# Tuning a minibinder against a chalcone isomerase family protein

The target is a chalcone isomerase family protein from Pseudomonadota.

Target sequence: MAGIAVAGHTRFAGKQLQLNGTGVRRLYGFRVYVASLYLAEPARAASQILERDLPRRLQLVLLRDTTTEQNLDALKEGLIDNNSAAELDAIKPEVTRFMGLIQQVHEVPSGTEIQLDYLPGKGTYTRIGNRDLGLVPGERFNRALLKIWLGDNPIQLTLKRSLLGLESPTL

Starting binder: DLEEAEKSEEFKKFLKAMKELVEEYGSGKLTEEELEKMKKLNDKLLEYFERNGINFSEFERSDAIFKIWDKVLDDPSAVERFLNQ

Backbone model:
Amino acid sequence: MAGIAVAGHTRFAGKQLQLNGTGVRRLYGFRVYVASLYLAEPARAASQILERDLPRRLQLVLLRDTTTEQNLDALKEGLIDNNSAAELDAIKPEVTRFMGLIQQVHEVPSGTEIQLDYLPGKGTYTRIGNRDLGLVPGERFNRALLKIWLGDNPIQLTLKRSLLGLESPTL
Amino acid sequence: DLEEAEKSEEFKKFLKAMKELVEEYGSGKLTEEELEKMKKLNDKLLEYFERNGINFSEFERSDAIFKIWDKVLDDPSAVERFLNQ
């Protein structure tokens, strides 16, 4: 995928996860990262992921350098576009904690691997490169975070379809 | 139709402009200037397709544009050969 090797399986917290889909995040056509979604059970609809409390991994491999400001702005916009004000208010401490973890990394160079790992009963573990940034607790936060890619107003509709293992329509 | 629209001399000008943009900016950080040039080029390309009777849904617009960029990014030699036909 865009010159990046994508594993068919991965393991997280003693659980084997299967590749559900992979795609490329783009800005006006330029490639920014490869995203790969790993699930315990296959899913072709976002509800099968967002409404089930199962382990999952979203892996991003950067294809271009990004700044922390760019990454935080994208996260904020994606959260606002896919979650109600009430939902975001309910998880405000978790969102604040997550943004604080991301701020520890000033720049994210091309080739960096980012892992967003969810473990039921715990929460979201974030790794950027070889740095473990820590845990943000709760199922509600992980669901809100994943809506950035899988929600009703995803950051990129073609990427959402790819992560769900759906084929692109023929032109 | 789309196949004929993608063989025209006007379409070849879009491919050439895209290729030049990639060559100028392709390996560095994405700048606001580069992103704006990409946006303008994409907008003009969509207007070209509309003038030729090709109307995309919102999803199809993104998918079509990305596929054209992929040809330019992944196989510039094939694009160059096509431009020289």

All structures and outcomes here are computed predictions, not experimental measurements.

## The helical contacts

We begin with D63→E + F66→D, both on binder helix 4. D63 only grazes the target's T158, S168, P169 and L171, while F66 lies against target R26, G29, Q156 and T158. This variant is predicted to outperform the starting design and becomes the parent. E63 now reaches T158 and L171 and hydrogen-bonds to S168, and D66 forms a salt bridge with R26. Longer reach and complementary charge could both help, though we cannot separate them here.

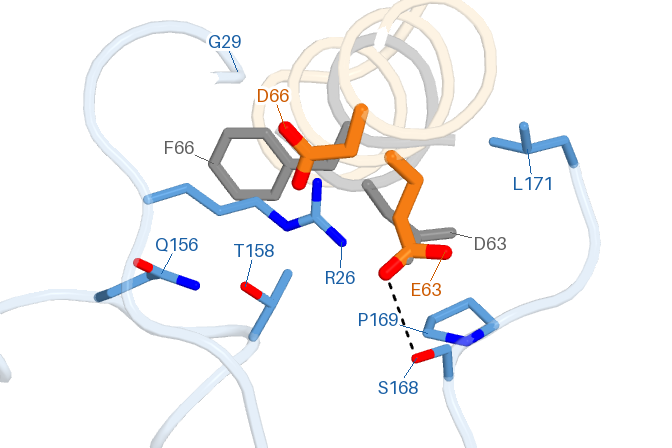
D63→E + F66→D near target R26, T158, S168 and L171, with old side chains gray, new ones orange and target residues blue. Here and below, any dashes link polar atoms that lie close in one sampled model; some don't hold up in repeat predictions, and the text doesn't count them.

In N42→D + F59→R, the asparagine on helix 3 starts out hydrogen-bonded to the backbone of target Y28, and the phenylalanine on helix 4 rests on target L157, T158, R161 and P169. The variant should bind less avidly, by prediction, so the parent stays. D42 touches Y28 without the hydrogen bond, and R59 keeps only L157. Aspartate's side chain cannot donate a hydrogen bond, and arginine may be repelled by R161; either could be responsible.

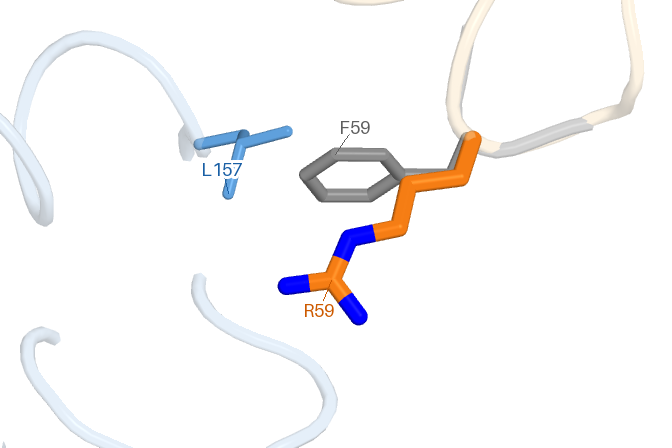
F59→R beside target L157, with the old binder laid onto the new pose.

L35→M + D74→L alters a helix 3 leucine that contacts target L27 and Y28, and a helix 4 aspartate paired with target R31. According to the prediction, it binds far worse than the parent. No reliable pose emerges, so the lost salt bridge is only a suspect.

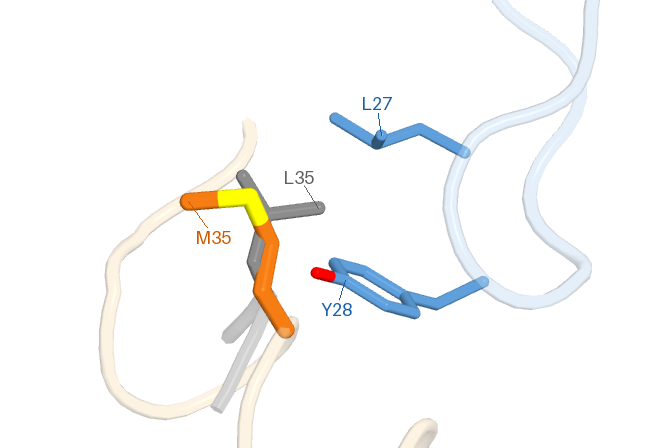
L35→M with target L27 and Y28.

L73→M changes a helix 4 residue that leans on target R31. With methionine in place, the modelled interaction persists essentially unaltered, and the parent keeps leucine. M73 also lies against R31, suggesting that either side chain can cover the arginine's aliphatic stem.

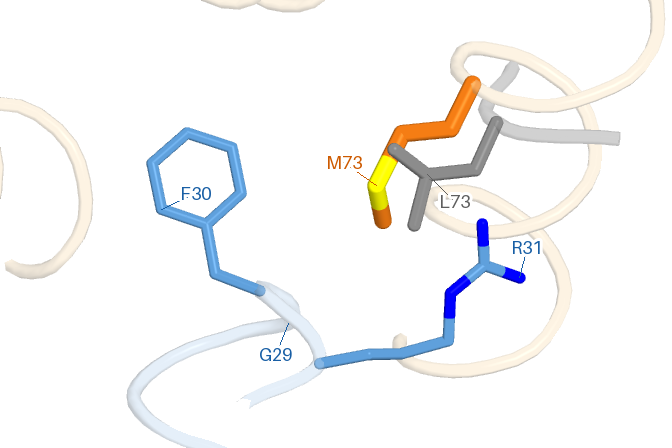
L73→M beside target G29, F30 and R31.

D66→Q puts a neutral amide where the binder's aspartate pairs with target R26. This binder is expected to stick less well than the parent. Q66 still touches R26 but forms no salt bridge, and binder N42 loses its hydrogen bond to target Y28. The charge at position 66 probably matters.

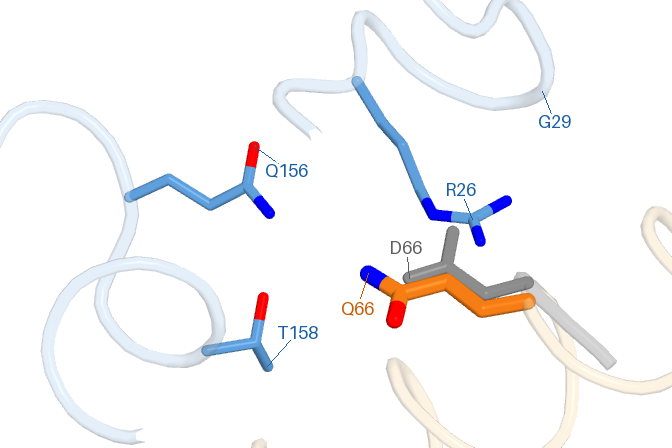
D66→Q among target R26, G29, Q156 and T158.

## The loop between helices 2 and 3

K29→I replaces a binder loop lysine whose backbone hydrogen-bonds to target R64. In the prediction it outperforms the parent by a wide margin and takes its place. I29 lies along target D65, T66 and T67, and the main-chain hydrogen bond with D65 shifts from binder G28 to S27. Removing a flexible positive charge near R64 may let the two loops settle together more favorably.

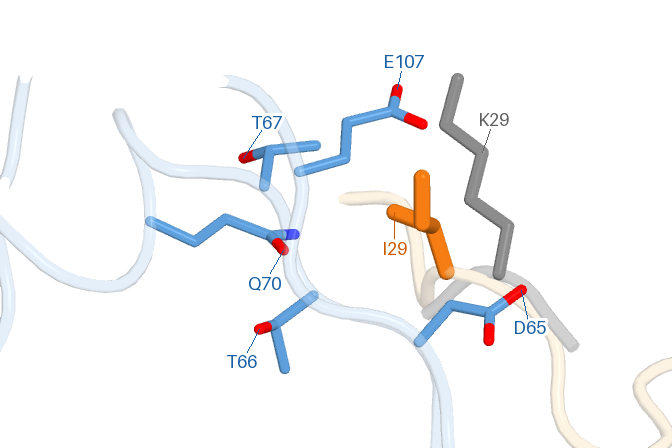
K29→I near target D65, T66, T67, Q70 and E107.

## Helix 4 and its neighbors

F59→E + L73→M changes the binder ring that sits on target L157, R161 and P169, along with the leucine against target R31. The variant is expected to bind about as avidly as the parent and is not adopted. E59 forms a salt bridge with R161 and M73 keeps the R31 contact, so exchanging packing for an ion pair brings no evident gain.

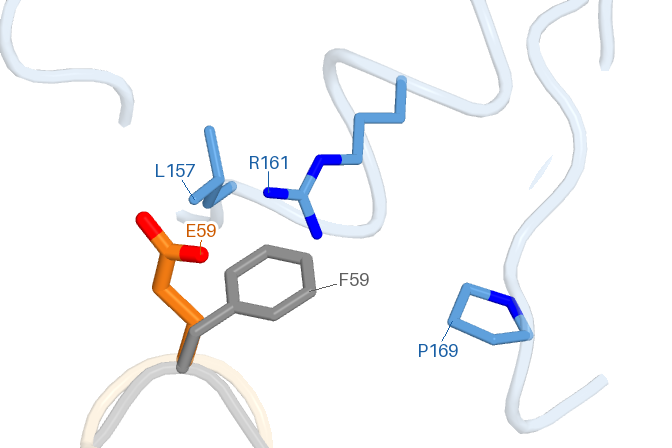
F59→E, from the paired change, beside target L157, R161 and P169.

Y25→A + W69→K replaces two binder aromatics. Y25, on helix 2, touches target F30 and makes a backbone hydrogen bond to target R64; W69, on helix 4, covers target G29 and F30 and hydrogen-bonds to the target's Y28 backbone. The prediction has this variant binding far worse than the parent. A25 keeps only F30, whereas K69 keeps Y28 and G29 but leaves F30, and binder N42 loses its hydrogen bond. Less aromatic surface around F30 is a plausible cause, but neither change is isolated.

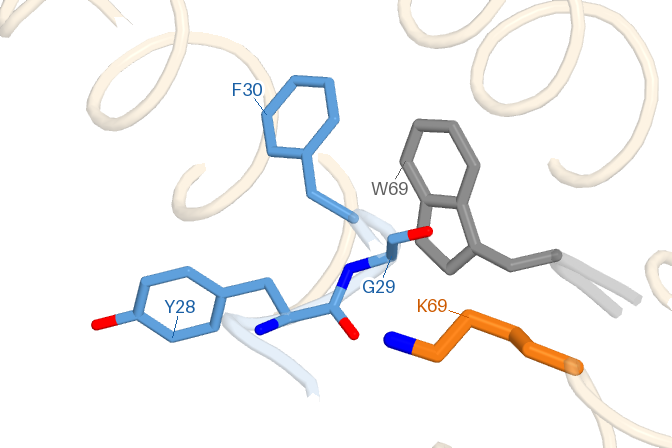
W69→K against target Y28, G29 and F30.

F59→E now comes alone, again removing the ring from target L157, R161 and P169. The computed interaction stays about the same, and the parent is retained. This time E59 merely brushes P169, with no salt bridge. Apparently neither the ring nor the ion pair is essential.

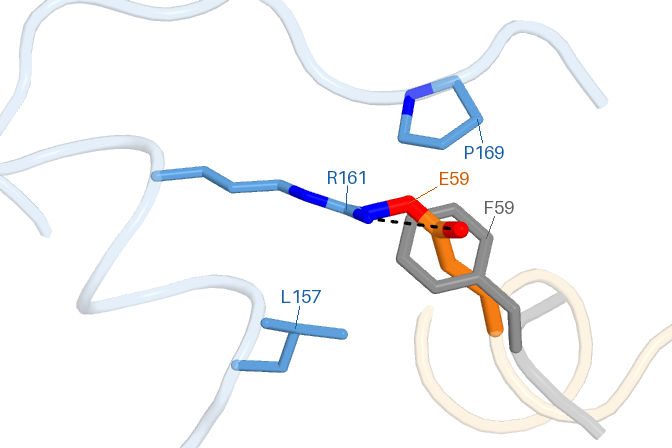
F59→E alone, with target L157, R161 and P169.

F59→Y + D70→W adds a hydroxyl to that same ring and replaces the helix 4 aspartate that bridges target R26 and R31. This binder is predicted to stick far less well than the parent. Y59 gains a hydrogen bond to target R161, while W70 rests on both arginines without balancing their charge. Binder N42 and E63 also lose their hydrogen bonds. Since position 59 tolerates glutamate, losing D70 is the likelier cause.

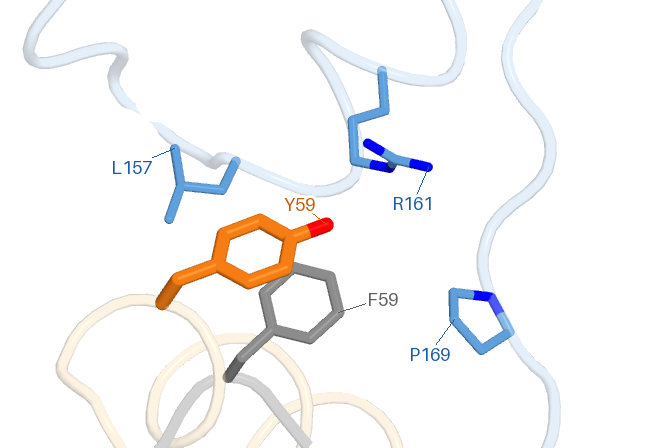
F59→Y near target L157, R161 and P169.

N42→R + D74→L changes the binder's hydrogen-bond partner for the target Y28 backbone and one of its acids paired with target R31. Its predicted standing falls far below the parent's. R42 simply lies against Y28, L74 scarcely reaches R31, and binder D70 loses its own bridge to R31. Polar anchors disappear at both sites, and either loss could account for the drop.

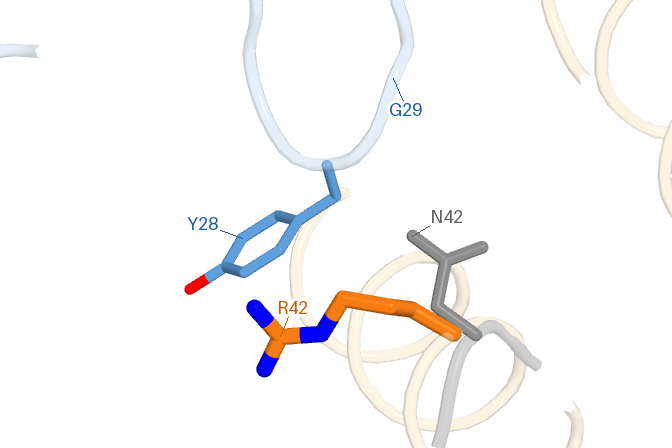
N42→R beside target Y28 and G29.

E63→S shortens the binder glutamate that touches target T158 and hydrogen-bonds to target S168. The variant is expected to bind much less avidly than the parent. S63 only skims target T158, S168 and P169, and binder V22 and L35 lose contacts farther away. The starting aspartate also barely reaches this patch, so length probably counts.

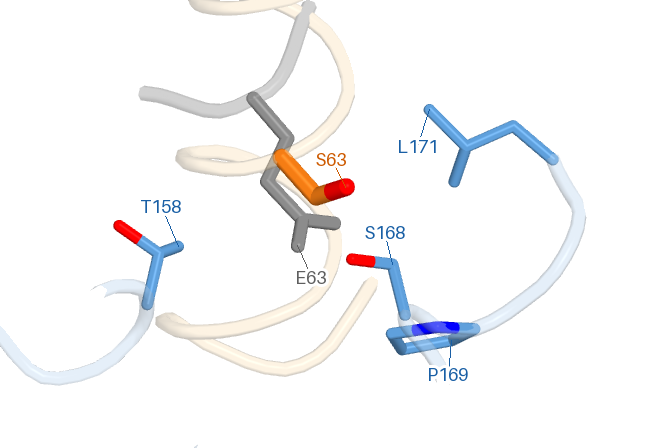
E63→S among target T158, S168, P169 and L171.

## The loop side chains

I29→A trims the binder side chain lying along target D65, T66 and T67. According to the prediction, it binds about as well as the parent, which keeps isoleucine. A29 still touches D65 and T66. The earlier gain here may therefore owe more to removing lysine than to adding isoleucine's bulk.

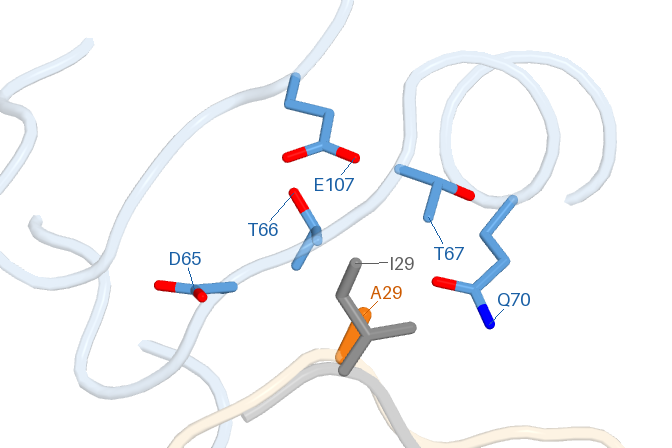
I29→A near target D65, T66, T67, Q70 and E107.

L30→Y enlarges the next loop residue, which nestles against target F30 and R64 and makes a backbone hydrogen bond to target Q70. Once tyrosine is introduced, the modelled interaction weakens relative to the parent. Y30 keeps F30 and Q70 and reaches target L27 but leaves R64, while binder V22, Y25 and N42 each lose an interaction. The larger ring seems to fit at its neighbors' expense.

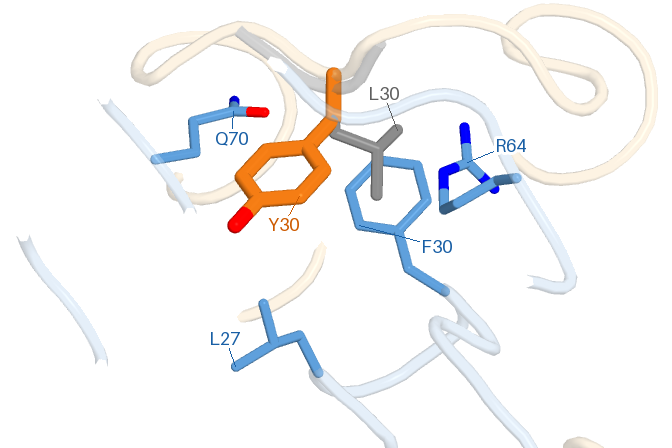
L30→Y among target L27, F30, R64 and Q70.

## Along the target from R26 to R31

D66→N + D74→S puts neutral polar groups in place of two binder acids, which pair with target R26 and R31 respectively. This binder is predicted to stick far worse than the parent. N66 still touches R26 and S74 hydrogen-bonds to R31, but both salt bridges are gone, as is the bond from binder E63 to target S168. Polarity alone seems a poor substitute for charge opposite these arginines.

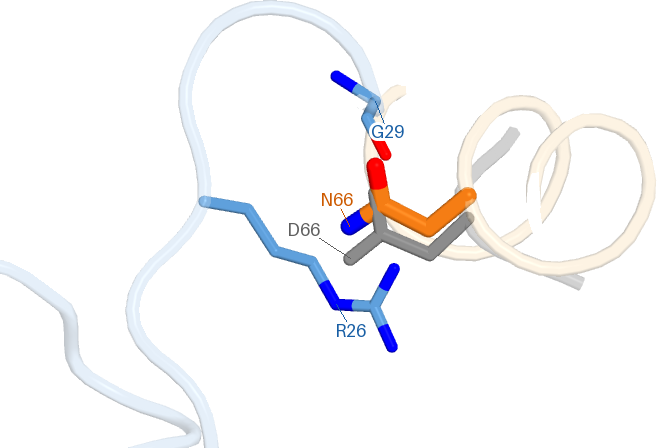
D66→N beside target R26 and G29.

N42→M puts a nonpolar side chain where the binder's amide hydrogen-bonds to the target Y28 backbone. In the prediction it underperforms the parent by a wide margin. M42 contacts Y28 without that bond, and nothing else is lost. Aspartate and arginine also fail to keep the bond, which suggests that asparagine offers a donor at just the length needed.

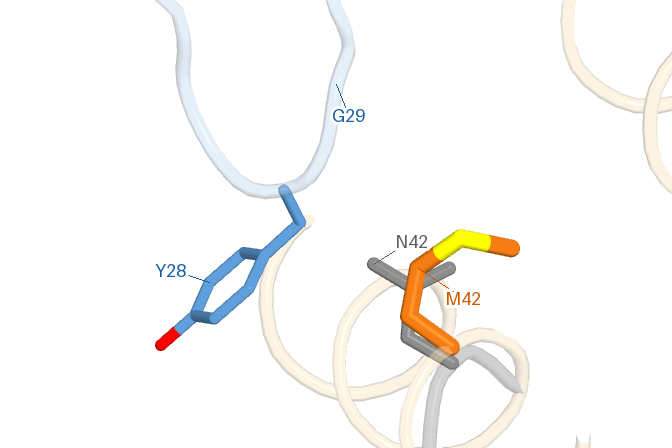
N42→M beside target Y28 and G29.

M38→I + W69→Y changes a helix 3 methionine that touches target F30, and the tryptophan that covers target G29 and F30 and hydrogen-bonds to the target Y28 backbone. The variant is expected to bind more avidly than the parent and replaces it. I38 contacts both Y28 and F30, while Y69 stays on G29 and F30 but gives up the hydrogen bond. A snugger fit around this target loop may outweigh that loss, though neither change can take the credit alone.

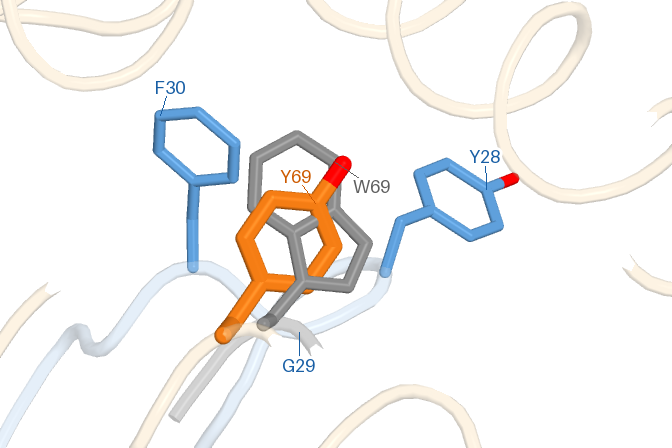
W69→Y against target Y28, G29 and F30.

## The whole interface

That variant is the best design overall. It carries K29→I + M38→I + D63→E + F66→D + W69→Y and is predicted to bind far better than the starting binder.

Final binder: DLEEAEKSEEFKKFLKAMKELVEEYGSGILTEEELEKIKKLNDKLLEYFERNGINFSEFERSEAIDKIYDKVLDDPSAVERFLNQ

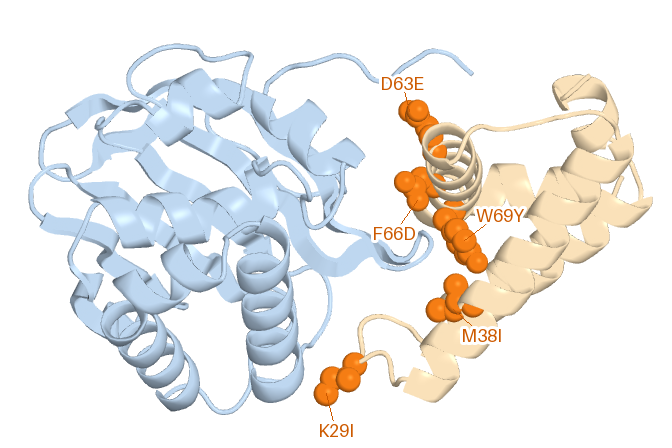
The final complex, with the target pale blue, the binder pale orange and the side chains that differ from the start as orange spheres.

The predictions favor a binder that surrounds the target's stretch from R26 to R31. Aspartates at binder positions 66, 70 and 74 meet the two arginines, and asparagine at 42 hydrogen-bonds to the target Y28 backbone. Binder Y25, L30, L35, I38 and an aromatic at 69 supply the nonpolar surface around target Y28 and F30. On one flank, a glutamate at binder position 63 reaches target S168. On the other, the binder loop's backbone bonds to target R64 and D65, with isoleucine or alanine favored at 29. Binder position 59 accepts phenylalanine or glutamate, and 73 accepts leucine or methionine.

The predictions argue against lysine at 29, a bulky tyrosine at 30, losing the amide at 42, a short side chain at 63 and neutralizing 66. They also disfavor removing the acids at 70 and 74 or the rings at 25 and 69, though that evidence comes only from paired changes.